# Single substitutions in a minibinder against a rice peroxisomal heat shock protein

Target, the peroxisomal 16.0 kDa heat shock protein of Oryza sativa subsp. japonica: MADLFFGGPFRRILYGRPFPPDWASASATAAMDWVETPTSHVLRINVPGLGKDDVKVQVEDGNVLTVRGAAPHAAAEKEREREKDVVWHVAERGRPEFAREVALPAEVRVEQIRASVDNGVLTVVVPKEPAPARPRTRPIAVSSKL

Starting minibinder, 64 residues: SPMVIDIFIFEHDGKKYLLLRFEGRPYAADEDGNVEVYDENGRLLPLSARQRRFVLRHFRRYVQ

Computed backbone of the complex, before any changes:
Amino acid sequence: MADLFFGGPFRRILYGRPFPPDWASASATAAMDWVETPTSHVLRINVPGLGKDDVKVQVEDGNVLTVRGAAPHAAAEKEREREKDVVWHVAERGRPEFAREVALPAEVRVEQIRASVDNGVLTVVVPKEPAPARPRTRPIAVSSKL
Amino acid sequence: SPMVIDIFIFEHDGKKYLLLRFEGRPYAADEDGNVEVYDENGRLLPLSARQRRFVLRHFRRYVQ
């Protein structure tokens, strides 16, 4: 195969893939649905193996929603370091720490955002600002003579 | 289209790295301030100063 890289400090890591983030696999691991209802945006993000204390949800200036998830098997990796006469024949559950940044529309109520984790799914509900109550059209009276 | 950034942090040989995907385009950054951007086939693309600052800002945010 022709070498399509021009070189760079990441070439060995990306080619060597001893621990490559798989762009397709990573997308499936932290897969997100974003639906919009008349009153809310609802985001649902797969966070298998994570509980509420393993996920951090923030909103920053400019309506950027940030979701950060700890590595799903961080405890297992720490136990490998403390090793107690064990042999690891297969260790495929490790995944990197992840984050997602989502730019929310301007018409949302940031102060009313709610987040919860249940059965390995993070749900973030983003209420919308209500639509204006009055149309911008205004009738103009037409007068007549006689 | 929603504006979404995907970020992954990993460690290799005791050094931390960030992979970032934005608008379908992957970026990589390391602790030494190196940044690369690739097309969807993994080919190296030219990196603008704005792109470099963007990726390094995210590196500092998530890896520090």

In the starting complex, the binder's first strand paired with target residues E97 to A103 through backbone hydrogen bonds from I5, I7, I9 and the loop residue M3. The binder's sheet met a hydrophobic stretch of the target containing F10, I13, F19 and W23, and its helix reached target E60, T66, R68 and E101.

Nothing was measured at the bench: all structures and all effects on binding are a model's predictions. Each round made one substitution in the parent, the best design up to that point.

## Round 1: F8R

F8R scored above the starting design and became the parent. On the first strand, F8 had rested against target A26, P96 and F98. Arginine kept the contact with target F98 and hydrogen-bonded to the backbone of target T29. Its long aliphatic stem and polar tip probably suited a spot offering both a ring and accessible backbone.

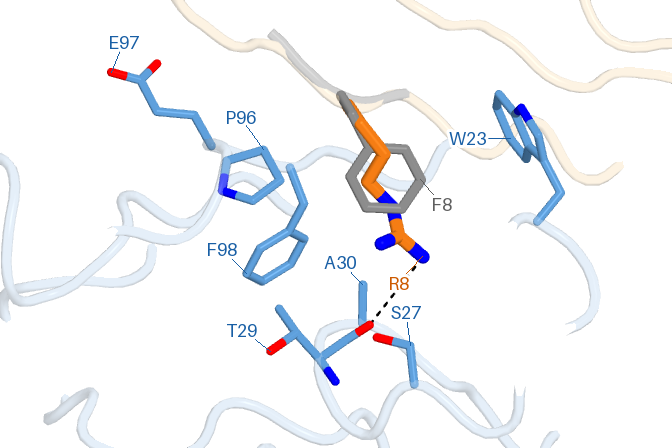
F8R, with the old side chain in gray, the new one in orange and target residues, including T29, P96 and F98, in blue. In every panel, a dashed line is a polar contact in that particular model; the description keeps to bonds found in a majority of the models.

## Round 2: L19M

Predicted affinity held steady with L19M, and the parent stayed. On the second strand, leucine had touched target W23, while methionine also reached target L14, F19 and P20. The wider contact may have been offset by methionine's flexibility, or by the loss of the salt bridge from binder R61 to target E101.

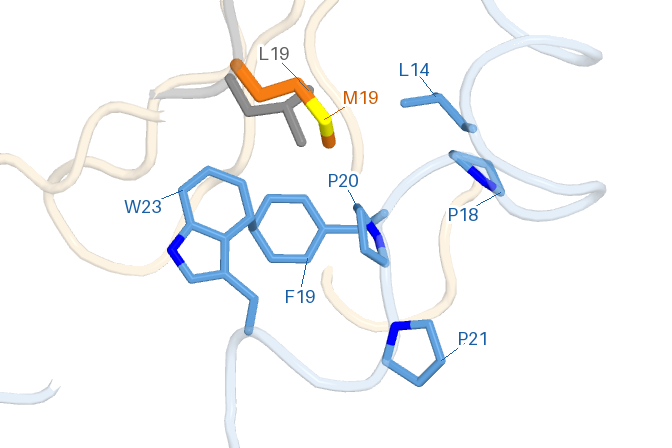
L19M beside target L14, F19, P20 and W23.

## Round 3: I5M

I5M scored below the parent and was dropped. Both residues paired with target E101, and methionine added a backbone hydrogen bond to target R100, but binder H58 lost its bond to target E101. Beta-branched isoleucine favors strand geometry, so it may have held the pairing edge in better shape.

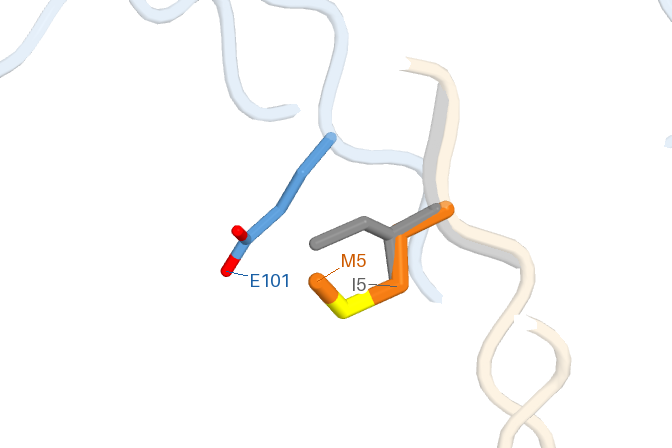
I5M next to target E101.

## Round 4: D6Y

With D6Y, predicted affinity decreased. Tyrosine retained this first-strand position's contacts with target W23 and R100, added target A30 and hydrogen-bonded to the backbone of target T29. Binder R8 lost its own bond to that residue, which suggests that the bulky ring competed with a useful neighbor. Aspartate was kept.

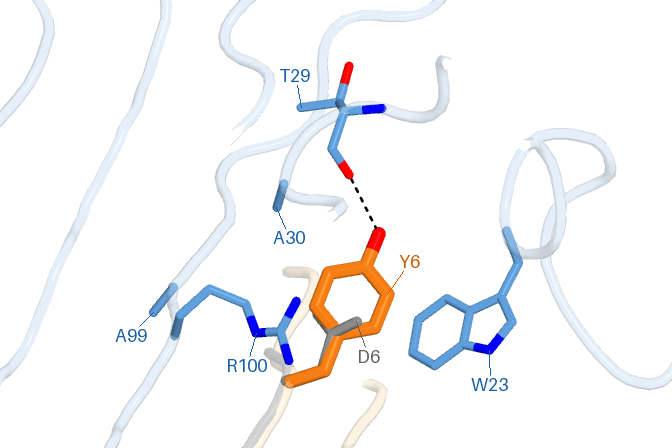
D6Y among target W23, T29, A30 and R100.

## Round 5: Y62N

The helix substitution Y62N scored below the parent and was discarded. Tyrosine had lain across target T66, R68, A99 and E101, hydrogen-bonding to E101 and, through backbone, to R68. Asparagine managed only a hydrogen bond to target R68. It was probably too small to replace the ring's coverage of the target sheet.

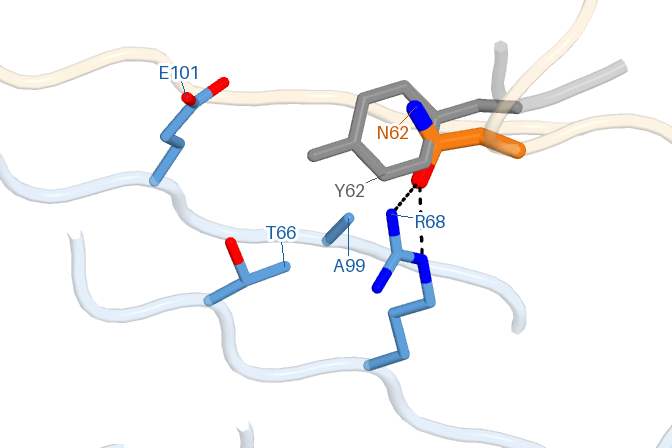
Y62N facing target T66, R68, A99 and E101.

## Round 6: V4W

V4W decreased predicted affinity, so valine remained. At the start of the first strand, valine had fitted against target M32, W34 and V102. Tryptophan lost target W34, and the adjacent binder M3 shifted its packing from target A103 to W34. The indole seems to have been too large to sit there without disturbing its neighbors.

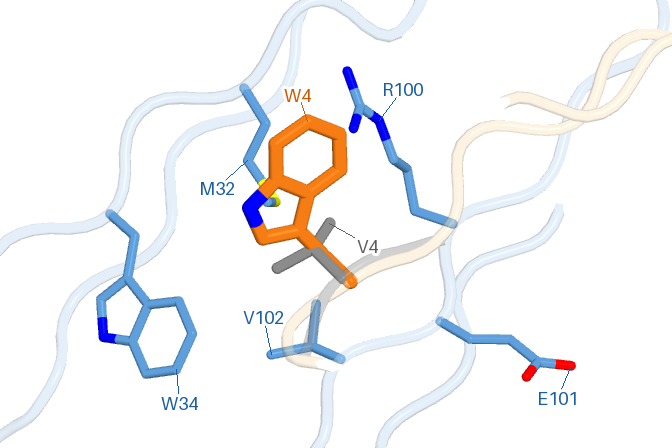
V4W near target M32, W34 and V102.

## Round 7: R21M

R21M scored level with the parent and was not adopted. Arginine on the second strand had leaned on target W23, and methionine touched both W23 and P20, while binder M3 and V4 lost some packing. A long nonpolar stem apparently served here about as well as a charged side chain.

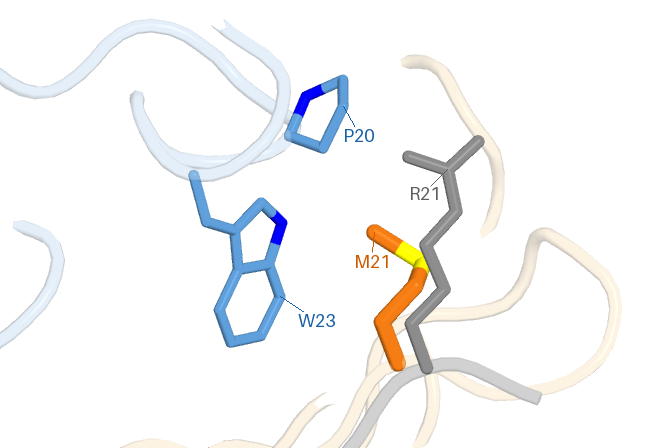
R21M alongside target P20 and W23.

## Round 8: P2S

Predicted affinity increased slightly with P2S, which was carried forward. Proline in the N-terminal loop had touched target W34, whereas serine had no stable partner. Elsewhere, binder L19 gained target P20 and binder V4 lost target V102. These contacts do not clearly explain the small gain.

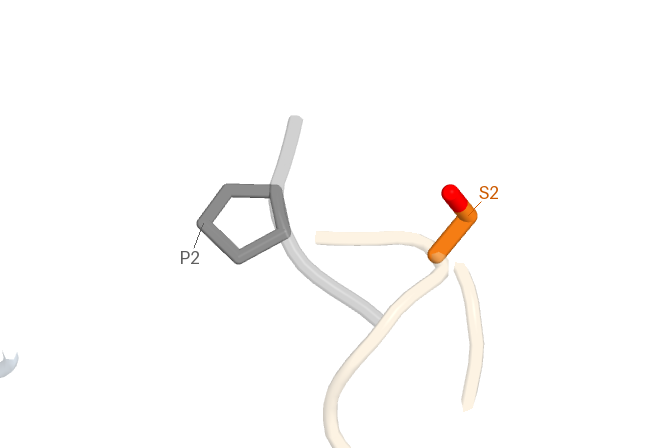
P2S, with the old binder overlaid on the new pose and no target residue near enough to draw.

## Round 9: R8F

The reversion R8F scored below the parent, and arginine stayed. Phenylalanine contacted target D22, W23 and F98, but its ring could not supply arginine's hydrogen bond to the backbone of target T29. This agreed with round 1 and supported the inference that a polar group was useful here.

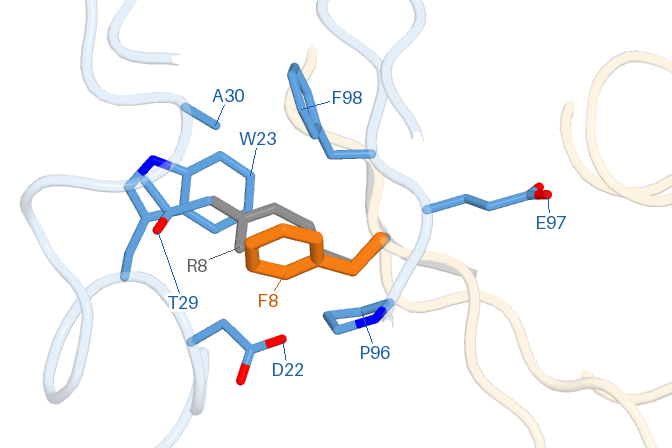
R8F surrounded by target D22, W23, T29 and F98.

## Round 10: L18A

L18A lowered predicted affinity and was rejected. Neither residue at this second-strand position made a lasting contact with the target, yet binder F10 and H12 both lost target I13, and binder R8 lost target F98. Leucine may have supported the binder's own core, so that shortening it shifted the interface indirectly.

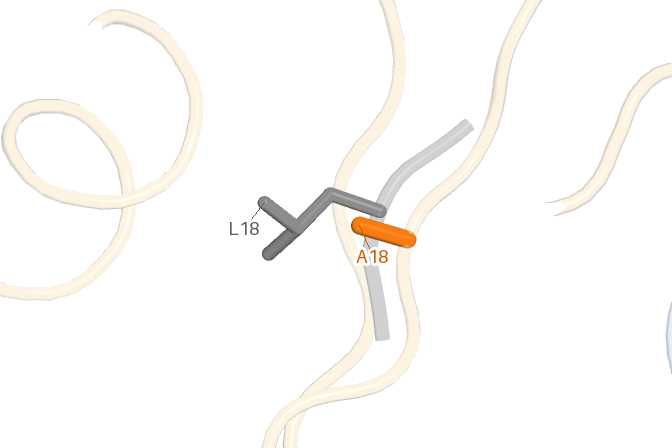
L18A, with no target residue within drawing distance.

## Round 11: D30L

D30L left predicted affinity about where it was, and the parent was unchanged. On the third strand, aspartate had touched target F10, and leucine extended that contact to target P9. A hydrophobic residue is a reasonable match for those rings, but losses elsewhere, including binder F10 against target I13, may have cancelled any benefit.

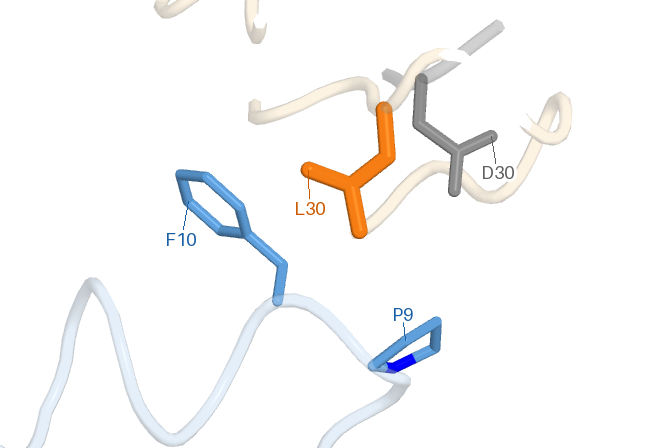
D30L beside target P9 and F10.

## Round 12: R8N

R8N scored about the same as the parent, which kept its arginine. Asparagine retained target P96, gave up target W23 and F98, and hydrogen-bonded to the backbone of target A28 instead of T29. Together with the phenylalanine results, this suggested that bonding to the target backbone here mattered more than positive charge.

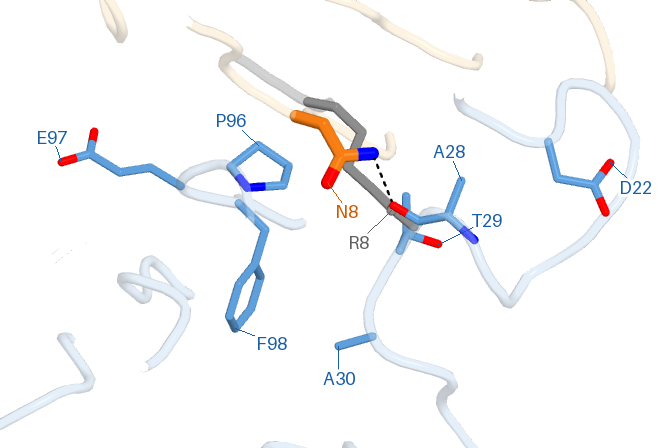
R8N near target A28, T29, P96 and F98.

## Round 13: M3R

With M3R, predicted affinity increased, and this design became the parent. Like methionine, arginine in the N-terminal loop touched target W34 and paired its backbone with target A103. It also reached target P105 and made a further hydrogen bond to the A103 backbone, plausibly securing the end of the paired strand.

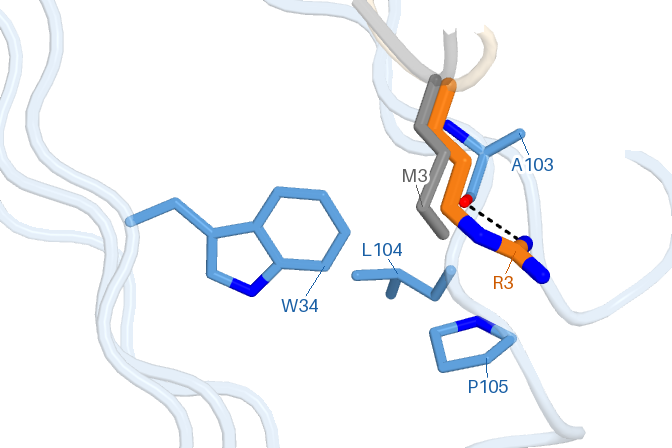
M3R against target W34, A103, L104 and P105.

## Round 14: D13E

D13E made no appreciable difference to predicted affinity and was set aside. Aspartate in this loop had no consistent target contact, while the longer glutamate formed a salt bridge with target R12. Charge pairs on flexible loops often yield little, because they cost both hydration and freedom of movement, and that may have applied here.

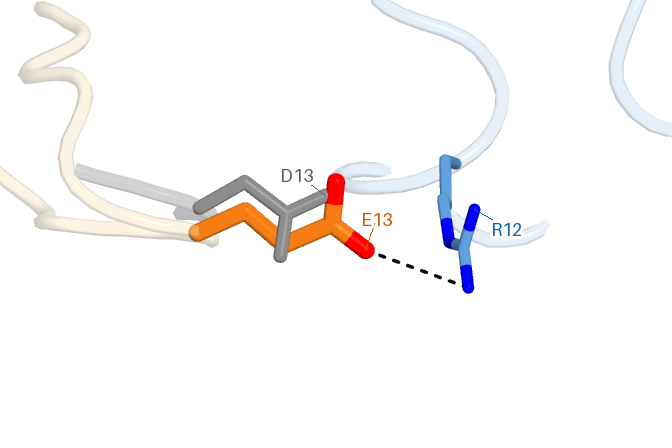
D13E next to target R12.

## Round 15: P26W

P26W scored on a par with the parent, so proline remained. On the third strand it had touched target F19, and tryptophan spread over target P18, F19 and W23. Binder L19 lost target P20, however, and binder Y62 lost target T66. The larger ring seems mainly to have redistributed contact.

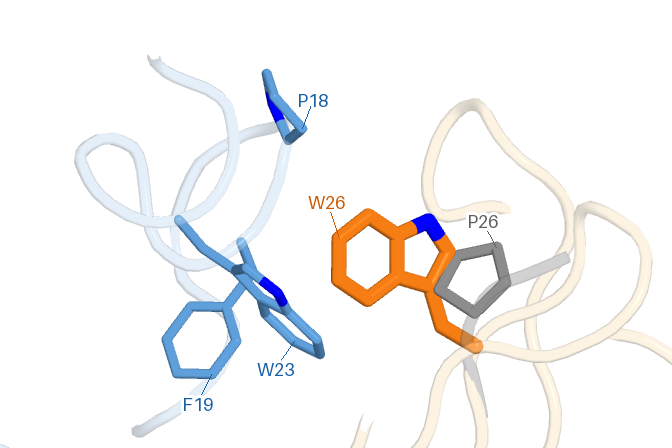
P26W with target P18, F19 and W23.

## Round 16: D6E

Predicted affinity decreased with D6E, and it was not kept. Aspartate and glutamate both lay against target R100 and formed a salt bridge with it, so the direct contacts do not explain the drop. Binder R8 lost target F98, hinting that, as with tyrosine, a larger residue at position 6 unsettled its neighbor.

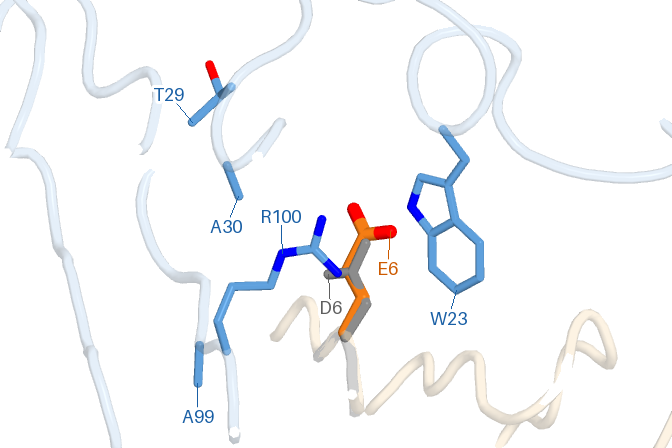
D6E among target W23, T29, A99 and R100.

## Round 17: A29V

A29V scored below the parent and was dropped. Both side chains at this third-strand position only grazed target F10. Elsewhere, binder N34 lost target F10, H12 lost target I13 and R8 lost target F98. The added bulk may have altered how the binder's sheet sat, although the evidence was indirect.

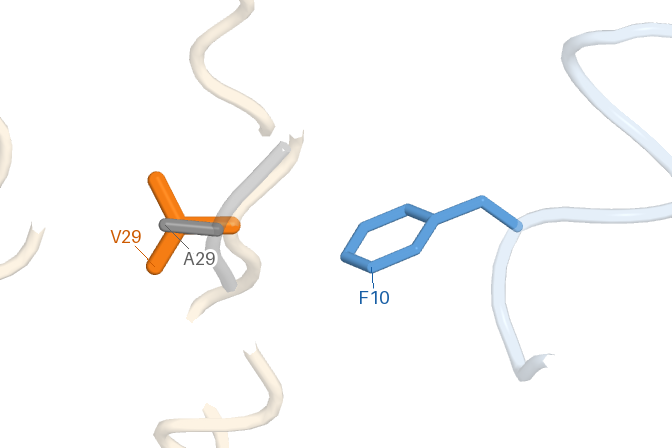
A29V near target F10.

## Round 18: Y38Q

Predicted affinity was essentially unchanged by Y38Q, and tyrosine was retained. On the fourth strand, tyrosine had brushed target F10 and P18, while glutamine made similarly faint contact with target L14, R17, P18 and F19. Neither was firmly engaged, which probably explains the tolerance.

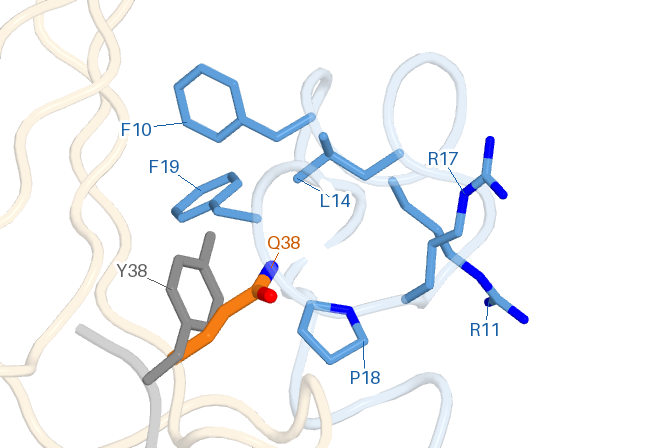
Y38Q with target F10, L14, R17, P18 and F19.

## Round 19: H58R

H58R scored above the parent and replaced it. In the helix, histidine's hydrogen bond to target E101 became a salt bridge from arginine. A full positive charge likely suited this acidic patch, where binder R61 also paired with target E60 and E101. Binder Y38 gained contact with target L14 and F19, which may have contributed.

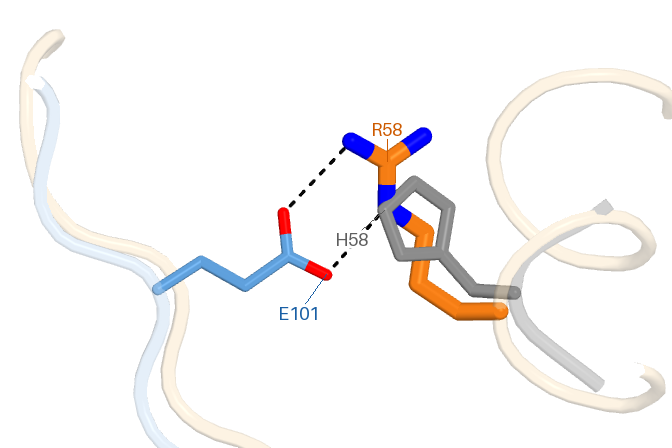
H58R facing target E101.

## The design with P2S, M3R, F8R and H58R

The best design overall came from round 19 and scored far above the start.

Final sequence: SSRVIDIRIFEHDGKKYLLLRFEGRPYAADEDGNVEVYDENGRLLPLSARQRRFVLRRFRRYVQ

Its interface was predicted with confidence and preserved the original strand pairing.

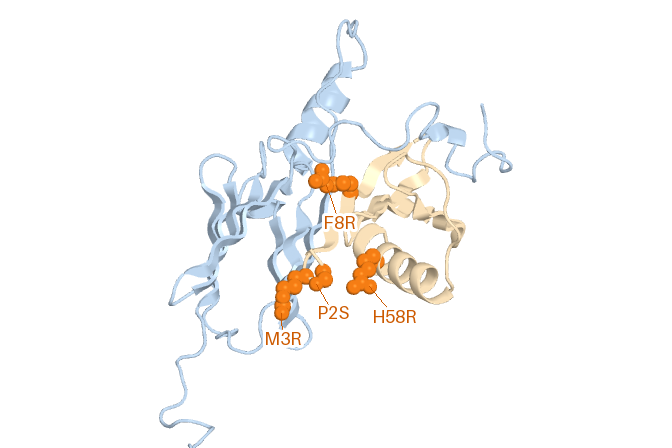
The whole final complex, with the target in pale blue, the binder in pale orange and the side chains that differ from the start as orange spheres.

## What this target wants from a binder

The predictions favor an edge strand whose backbone pairs with target A103, E101, A99 and E97 through binder positions 3, 5, 7 and 9. Compact side chains suit its first half: valine at 4 against target M32 and W34, isoleucine at 5, and aspartate at 6 beside target R100. Positions 3 and 8 favor side chains that can hydrogen-bond to the target backbone, with arginine serving at both and asparagine about as good at 8. Serine has a slight, unexplained advantage over proline at 2.

On the helix, the favored arrangement is positive charge facing target E60 and E101, from R58 and the untested R61, with tyrosine at 62 covering the target sheet. The binder's own sheet, including F10, Y17 and L19, receives the target's hydrophobic N-terminal stretch. Extra contact from positions 13, 19, 21, 26 or 30 brought no predicted gain.

The changes to avoid, by these predictions, are added bulk at 4 or 6, methionine at 5, phenylalanine at 8 and a small polar residue such as asparagine at 62. Shrinking L18 or enlarging A29 was also disfavored, even though those residues made little or no contact with the target.